Q: A tryptophan sits in a loop just before the Cys-Pro-His-Cys motif of this target, a glutaredoxin domain-containing protein from Saccharomycetales.

The target sequence is: MSDAQAKQKVQKWIKEKPIFIAAKSWCPHCAQAEKTIDHITKDAFVVDMDLEDDGDAIQEAVTELTGQKTIPNIFIGGEHIGGNDDLQKLKREGKLQEKIDAALK

The starting nanobody is: QVQLQESGGGLVQAGGSLRLSCAASGFTFTDYTMGWYRQAPGKEREFVAAIADEGLTAYADSVKGRFTISRDNAKNTVYLQMNSLKPEDTAVYYCAALDISDAGLDEYWGQGTQVTVSS

Predicted structure:
């Protein structure tokens, strides 16, 4: 898979999916982030990059687009939220529900 | 030098329990997410469970509610408590040290321990 093809695919997901998470199936922080969002909505688009044939290219693309090397790499409404710590901070501040509601409209 | 040494495997009847241990050395244990994978004959290696340094866990759907992963950072050891074992749990179980920063470039694996569940 070319880097250009993976980057285009990631950019399309960021633009089109209300909630996009670049994740890995074995990652406990990814599992927590997914569970946190699942309590609000079932509409998260989660890519377990370790299970995708082009998963390394996808991970390189999200890293390049965001500067974030770590997983999960979370987008809500096209906005880069960051990782699990950033997501949990939004929840503690009472801001997560409204961001998700806005992204689903 | 990195070492991951699994123990606690064996033969058990369906419905029984086993506890696996994995002793780690040669790396900073608390820098890693520790995990268990398994491989049955003729199948690809599959994820079983993982635990972050602070204790967050993830499980494969097939083992949720039956298996519990834990770690003791003072002993550099990760455990897998396997309850309600089924014949389909029969596999070689591998301990793994997983680096979450840049896609697992420093991944480490044990040699495995056999678990056999008889009906």
């Amino acid at each position: 898979m070319s880097d250009a093809q993976a980057k285009q695919k990631v950019q399309k997901w960021i633009k089109e999916k209300p909630i996009f998470i670049a994740a890995k199936s074995w990652c406990p922080h990814c599992a927590q982030a997914e569970k946190t969002i699942d309590h609000i909505t079932k509409d998260a688009f989660v890519v377990d990059m370790d299970l995708e044939d082009d998963g390394d290219a996808i991970q390189e693309a999200v890293t390049e687009l965001t500067g974030q090397k770590t997983i999960p790499n979370i987008f809500i409404g096209g906005e880069h939220i960051g990782g699990n710590d950033d997501l949990q901070k939004l929840k503690r501040e009472g801001k997560l529900q409204e961001k998700i509601d806005a992204a689903l409209k | 030098q990195v070492q991951l040494q699994e123990s606690g495997g064996g033969l058990v009847q369906a419905g029984g329990s086993l506890r696996l241990s994995c002793a780690a050395s040669g790396f900073t244990f608390t820098d890693y997410t520790m995990g268990w994978y398994r491989q049955a004959p003729g199948k690809e290696r599959e994820f079983v469970a993982a635990i972050a340094d602070e204790g967050l866990t993830a499980y494969a759907d097939s083992v949720k509610g039956r298996f519990t992963i834990s770690r003791d950072n003072a002993k550099n050891t990760v455990y897998l408590q396997m309850n309600s074992l089924k014949p389909e749990d029969t596999a070689v179980y591998y301990c793994a040290a997983l680096d979450i920063s840049d896609a697992g470039l420093d991944e480490y694996w044990g040699q495995g321990t056999q678990v056999t569940v008889s009906s």

How should I read the edits?

A: Every structure and outcome here is a computed view of the interface, and none is a laboratory measurement. Each step edits the nanobody and is compared with the parent sequence, the best design so far. Numbering is sequential along each chain, with no antibody scheme.

Q: What does p.Leu105Thr do in CDR3?

A: The modelled interface improves, and this becomes the parent sequence. The starting design cannot be placed reliably on the target. The smaller, more polar Thr105 makes no consistent contact at this stage, so contacts do not explain the gain.

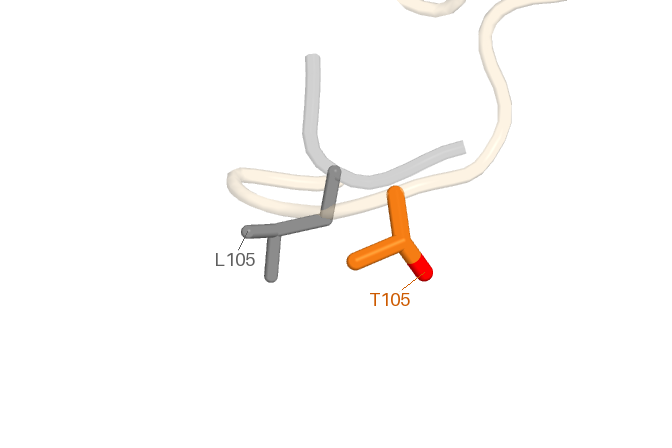
The p.Leu105Thr edit, with the old side chain gray and the new one orange; target residues, blue in other close-ups, are too distant to appear. Each close-up shows one of several predicted models, with close polar atoms joined by dashes; a bond that most other predictions lack is treated as absent in the text.

Q: What about p.Ile51Pro in CDR2?

A: It ranks far lower. Ile51 only grazes target Pro28, yet the variant has no dependable placement. Proline restricts the backbone and lacks an amide hydrogen, so it may distort the base of CDR2.

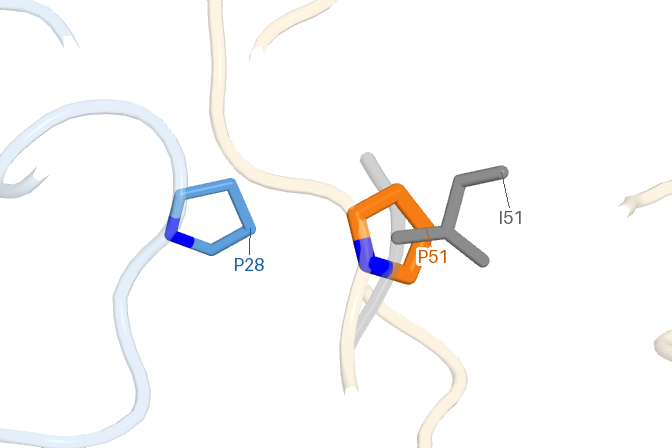
The p.Ile51Pro edit, overlaid on the parent's pose, beside target Pro28.

Q: And p.Ala52Thr with p.Ala58Ile, both in CDR2?

A: The modelled interface deteriorates sharply. Both alanines rest against target Pro28, in a helix, and with the larger branched residues the binding position becomes uncertain. Crowding is plausible, though neither edit can be blamed alone.

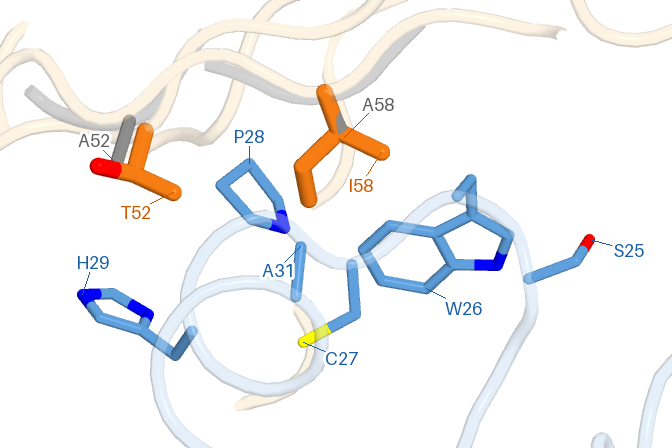
The p.Ala52Thr and p.Ala58Ile edits, overlaid on the parent's pose, with target Trp26, Pro28, His29 and Ala31.

Q: How does p.Leu56Gly fare in CDR2?

A: Far lower in rank than the parent sequence. Leu56 lies across target Pro28, His29 and Gln32, while the glycine variant finds no convincing pose. Removing the side chain probably takes away important packing on this helix.

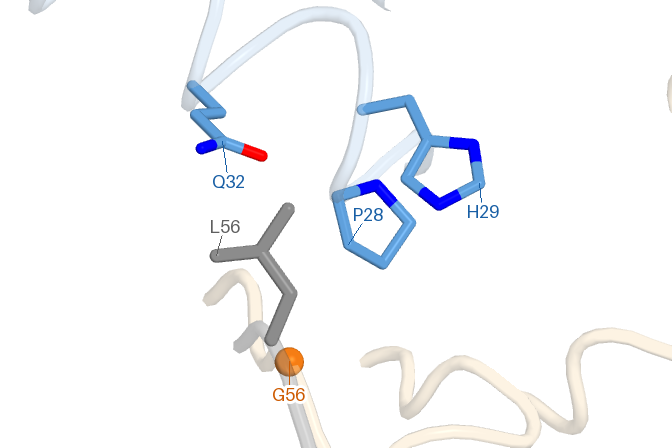
The p.Leu56Gly edit with target Pro28, His29 and Gln32.

Q: What happens with p.Leu56Arg at the same position?

A: This also ranks much lower, with no reliable pose to replace leucine's helix contacts. Arginine has ample length, but its flexible, charged side chain seems a poor substitute for a compact hydrophobic one.

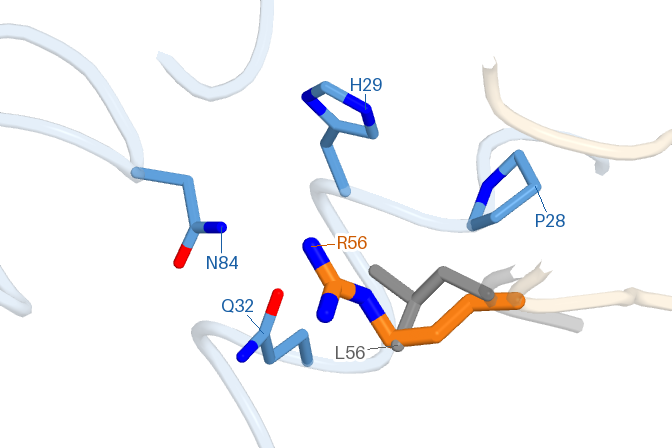
The p.Leu56Arg edit with target Pro28, His29, Gln32 and Asn84.

Q: What comes of p.Ala58Val in CDR2 with p.Ala103Asp in CDR3?

A: The pair ranks higher, and both edits join the parent sequence. Val58 keeps alanine's contact with target Pro28 and also reaches Ala31. Position 103 has no stable contact before or after, but the binder's neighboring Asp102 now meets target Gln59 and Lys69, forming a backbone-to-backbone hydrogen bond with the latter. Fuller nonpolar packing, a shifted CDR3, or both could account for the gain.

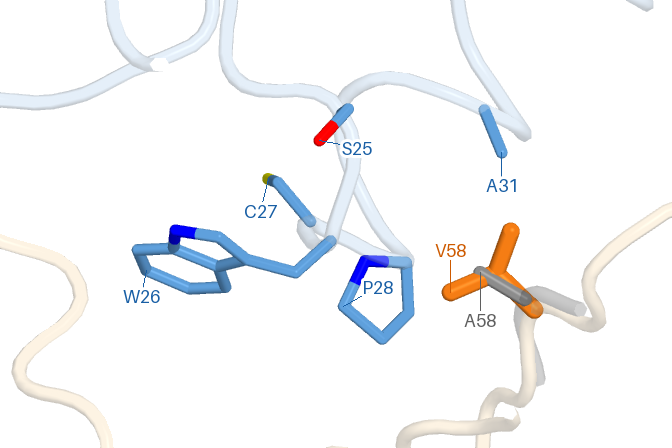
The p.Ala58Val edit with target Ser25, Trp26, Cys27, Pro28 and Ala31.

Q: How about p.Leu56Ser in CDR2 with p.Leu98Phe in CDR3?

A: The modelled interface deteriorates badly. In the parent sequence, Leu56 covers the target helix and Leu98 leans on target Trp26; the variant has no trustworthy placement. Losing Leu56 could suffice, judging by the earlier steps, so the effect of phenylalanine remains unknown.

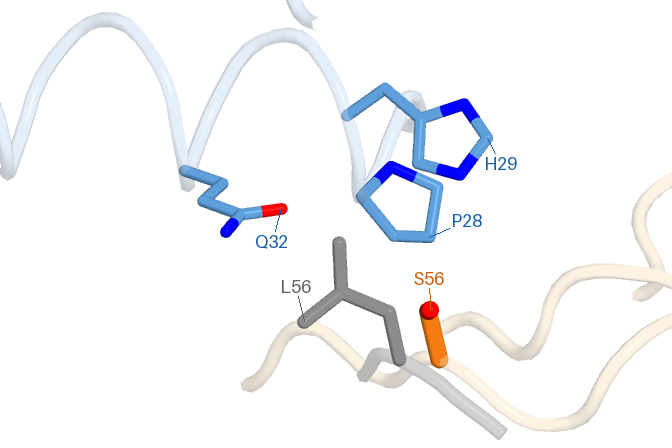
The p.Leu56Ser edit with target Pro28, His29 and Gln32.

Q: And p.Ala50Lys with p.Ile51Leu, at the start of CDR2?

A: They rank far lower. Ala50 just brushes target Trp26 and Pro28, and Ile51 brushes Pro28; after the edits, the pose is unresolved. A long, charged lysine may not fit there, but this step cannot separate the two changes.

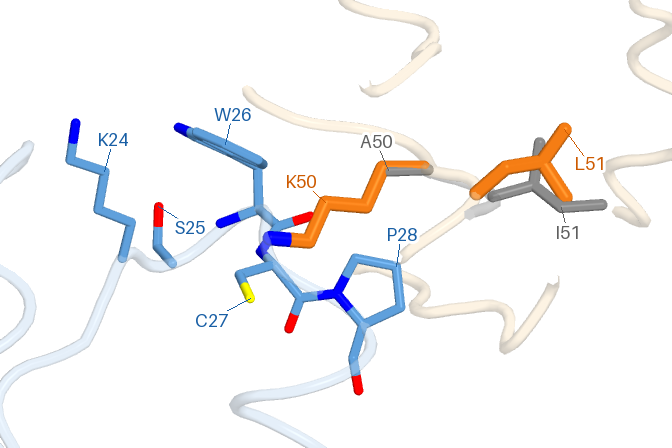
The p.Ala50Lys and p.Ile51Leu edits, overlaid on the parent's pose, with target Lys24 through Pro28.

Q: What does p.Asp106Glu do in CDR3?

A: The ranking is essentially unchanged, and the parent sequence keeps Asp106. Neither residue makes a lasting target contact, so lengthening the side chain while keeping its charge apparently matters little.

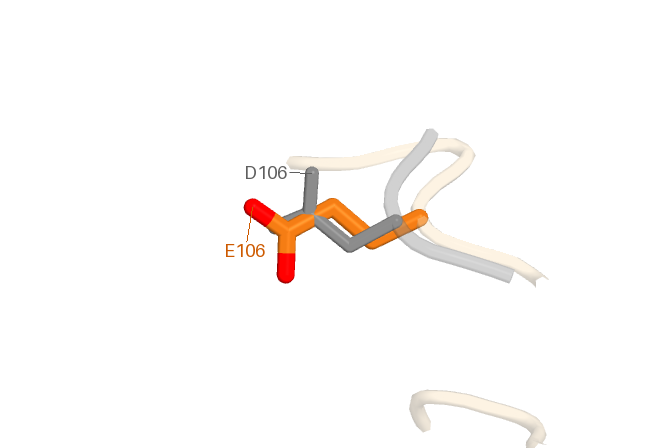
The p.Asp106Glu edit, with no target residue near enough to show.

Q: What about p.Ile51Leu on its own?

A: It ranks far lower even without the lysine, and the nanobody again lacks a clear pose. The faint contact of Ile51 with target Pro28 hardly explains this. Since both proline and leucine fare poorly, isoleucine's branching near the backbone may help support CDR2.

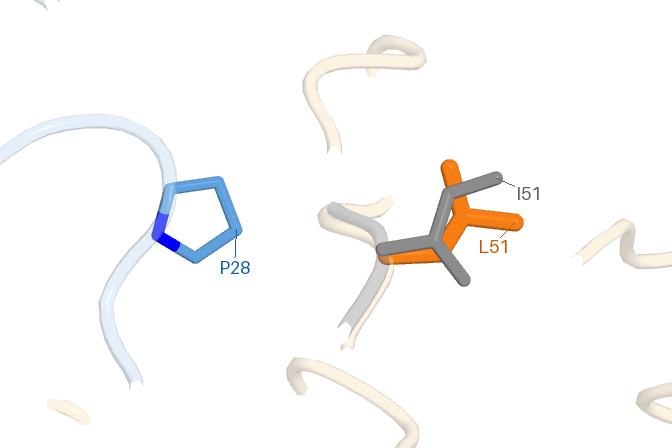
The p.Ile51Leu edit beside target Pro28.

Q: How do p.Val58Tyr in CDR2 and p.Asp102Thr in CDR3 fare together?

A: The modelled interface deteriorates severely. Val58 touches target Pro28 and Ala31, and Asp102 engages target Gln59 and Lys69, whereas the variant cannot be positioned with confidence. Tyrosine may be too bulky against the helix, though replacing the acid near a lysine could also hurt.

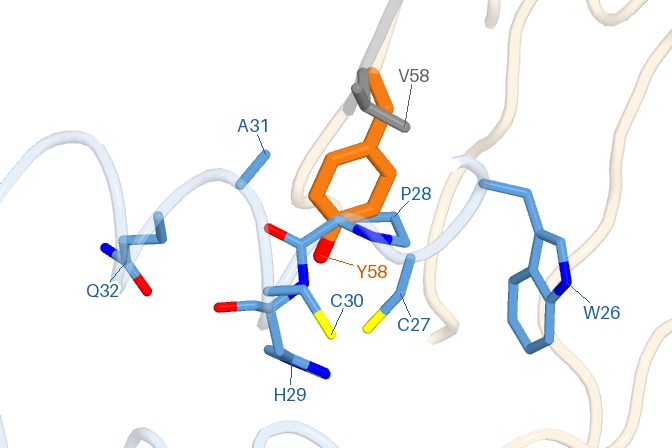
The p.Val58Tyr edit, overlaid on the parent's pose, with target Trp26 through Gln32.

Q: What follows from p.Thr33Phe in CDR1 with p.Ile100Val in CDR3?

A: The design ranks lower. Phe33 retains threonine's contacts with target Trp26 and Pro28 and adds His29, which the binder's Ala52 now also meets. Val100, like isoleucine, touches target Trp26. Extra contacts need not mean a better fit, and these do not reveal which edit causes the drop.

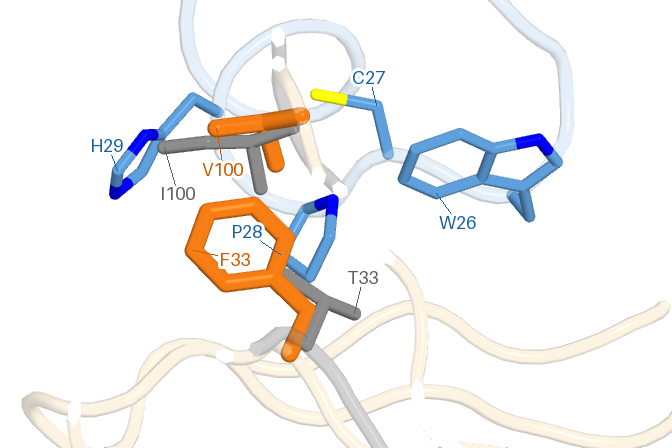
The p.Thr33Phe and p.Ile100Val edits with target Trp26, Cys27, Pro28 and His29.

Q: And p.Leu56Ile in CDR2?

A: The modelled interface deteriorates, though less than with glycine or arginine. Ile56 still reaches target Pro28 but loses His29 and Gln32. Hydrophobic character seems to preserve the pose, while leucine's branch, farther from the backbone, probably covers the helix better.

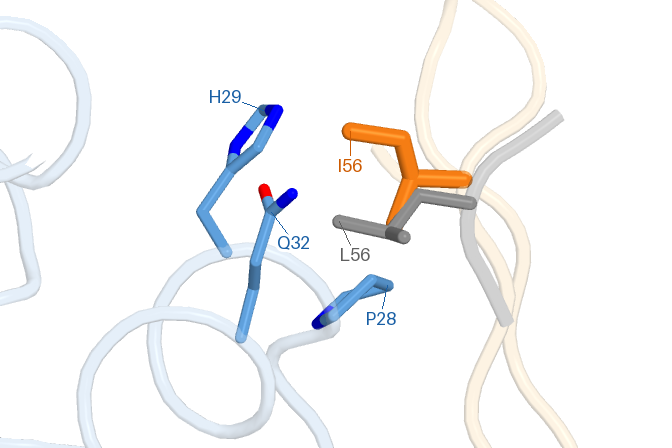
The p.Leu56Ile edit with target Pro28, His29 and Gln32.

Q: What about p.Ile100Leu with p.Gly104Tyr, both in CDR3?

A: This pair ranks lower. Position 100 stays against target Trp26, and position 104 has no persistent contact either way. However, the binder's Asp102 loses its backbone hydrogen bond to target Lys69, suggesting that one or both edits reshape the loop.

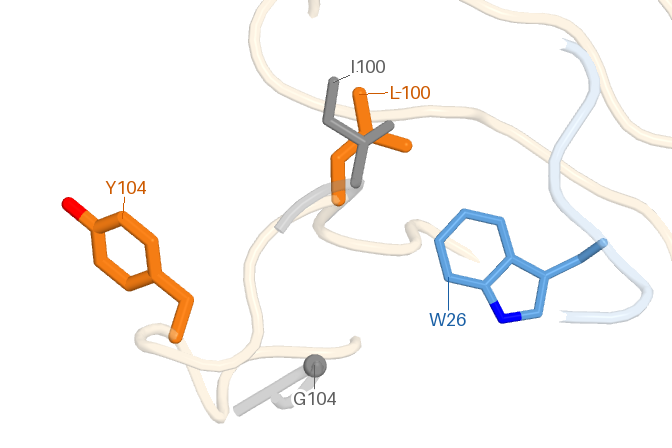
The p.Ile100Leu and p.Gly104Tyr edits with target Trp26.

Q: What does p.Asp99Arg do in CDR3?

A: The modelled interface improves greatly, and the edit enters the parent sequence. Arg99 only skims target Trp26, as aspartate does, but its neighbors change partners. Ile100 gains packing against target Lys24 and Gln59, and Ser101 gains a backbone hydrogen bond to Gln59. Meanwhile, Asp102 gives up its packing against target Gln59 and Lys69 and its backbone bond to Lys69. The charge reversal may act indirectly, settling this acidic loop into a more suitable shape.

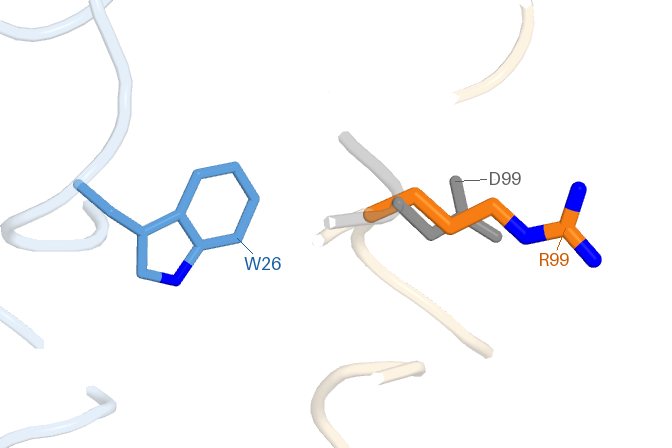
The p.Asp99Arg edit beside target Trp26.

Q: How does p.Ala52Pro fare in CDR2?

A: It ranks much lower. Ala52 nestles against target Pro28, and the proline variant has no credible pose. Its ring may crowd that contact or strain the CDR2 backbone.

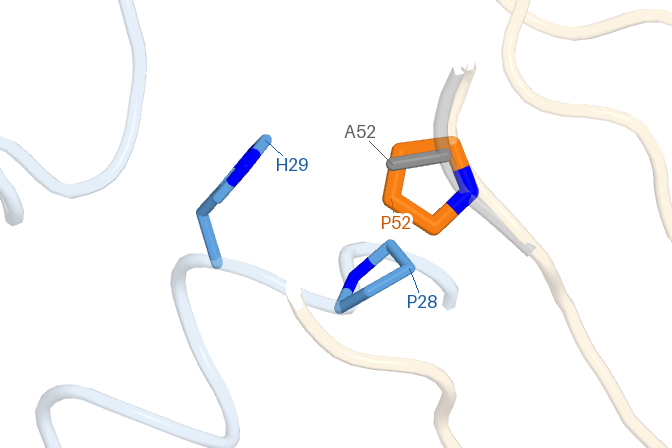
The p.Ala52Pro edit, overlaid on the parent's pose, with target Pro28 and His29.

Q: Which design ranks highest overall?

A: The one carrying p.Ala58Val, p.Asp99Arg, p.Ala103Asp and p.Leu105Thr. It ranks far higher than the start and has a confidently predicted interface, though whether it really binds is unknown.

Its sequence is: QVQLQESGGGLVQAGGSLRLSCAASGFTFTDYTMGWYRQAPGKEREFVAAIADEGLTVYADSVKGRFTISRDNAKNTVYLQMNSLKPEDTAVYYCAALRISDDGTDEYWGQGTQVTVSS

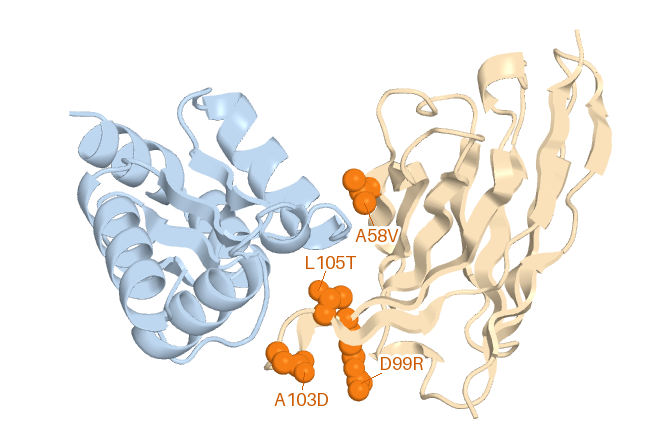
The whole final complex, with the target pale blue, the binder pale orange and side chains that differ from the start as orange spheres.

Q: What does this target want from a binder?

A: The predictions favor close, largely nonpolar packing around target Trp26 and Pro28. The binder's Thr33 touches both, while Leu98 and framework Phe47 meet the tryptophan. Along the helix, they favor a small Ala52, a modestly larger Val58 and specifically leucine at 56, with Glu54 hydrogen bonding to target His29.

In CDR3, they favor arginine over aspartate at 99, alongside a hydrophobic Ile100 against target Lys24, Gln59 and Ile71. Polar contacts complete the final model: Ser101 and Gly104 make backbone hydrogen bonds to target Gln59, and the acidic Asp102 forms a salt bridge with target Lys69. Thr105, initially without a partner, now hydrogen bonds to target Lys24 and rests against Trp26.

The predictions argue against replacing Ile51 or Leu56, even with their isomers, and against proline at 52. Large side chains at binder positions 33, 50, 58, 98 and 104 also look unpromising, although that evidence comes only from paired edits.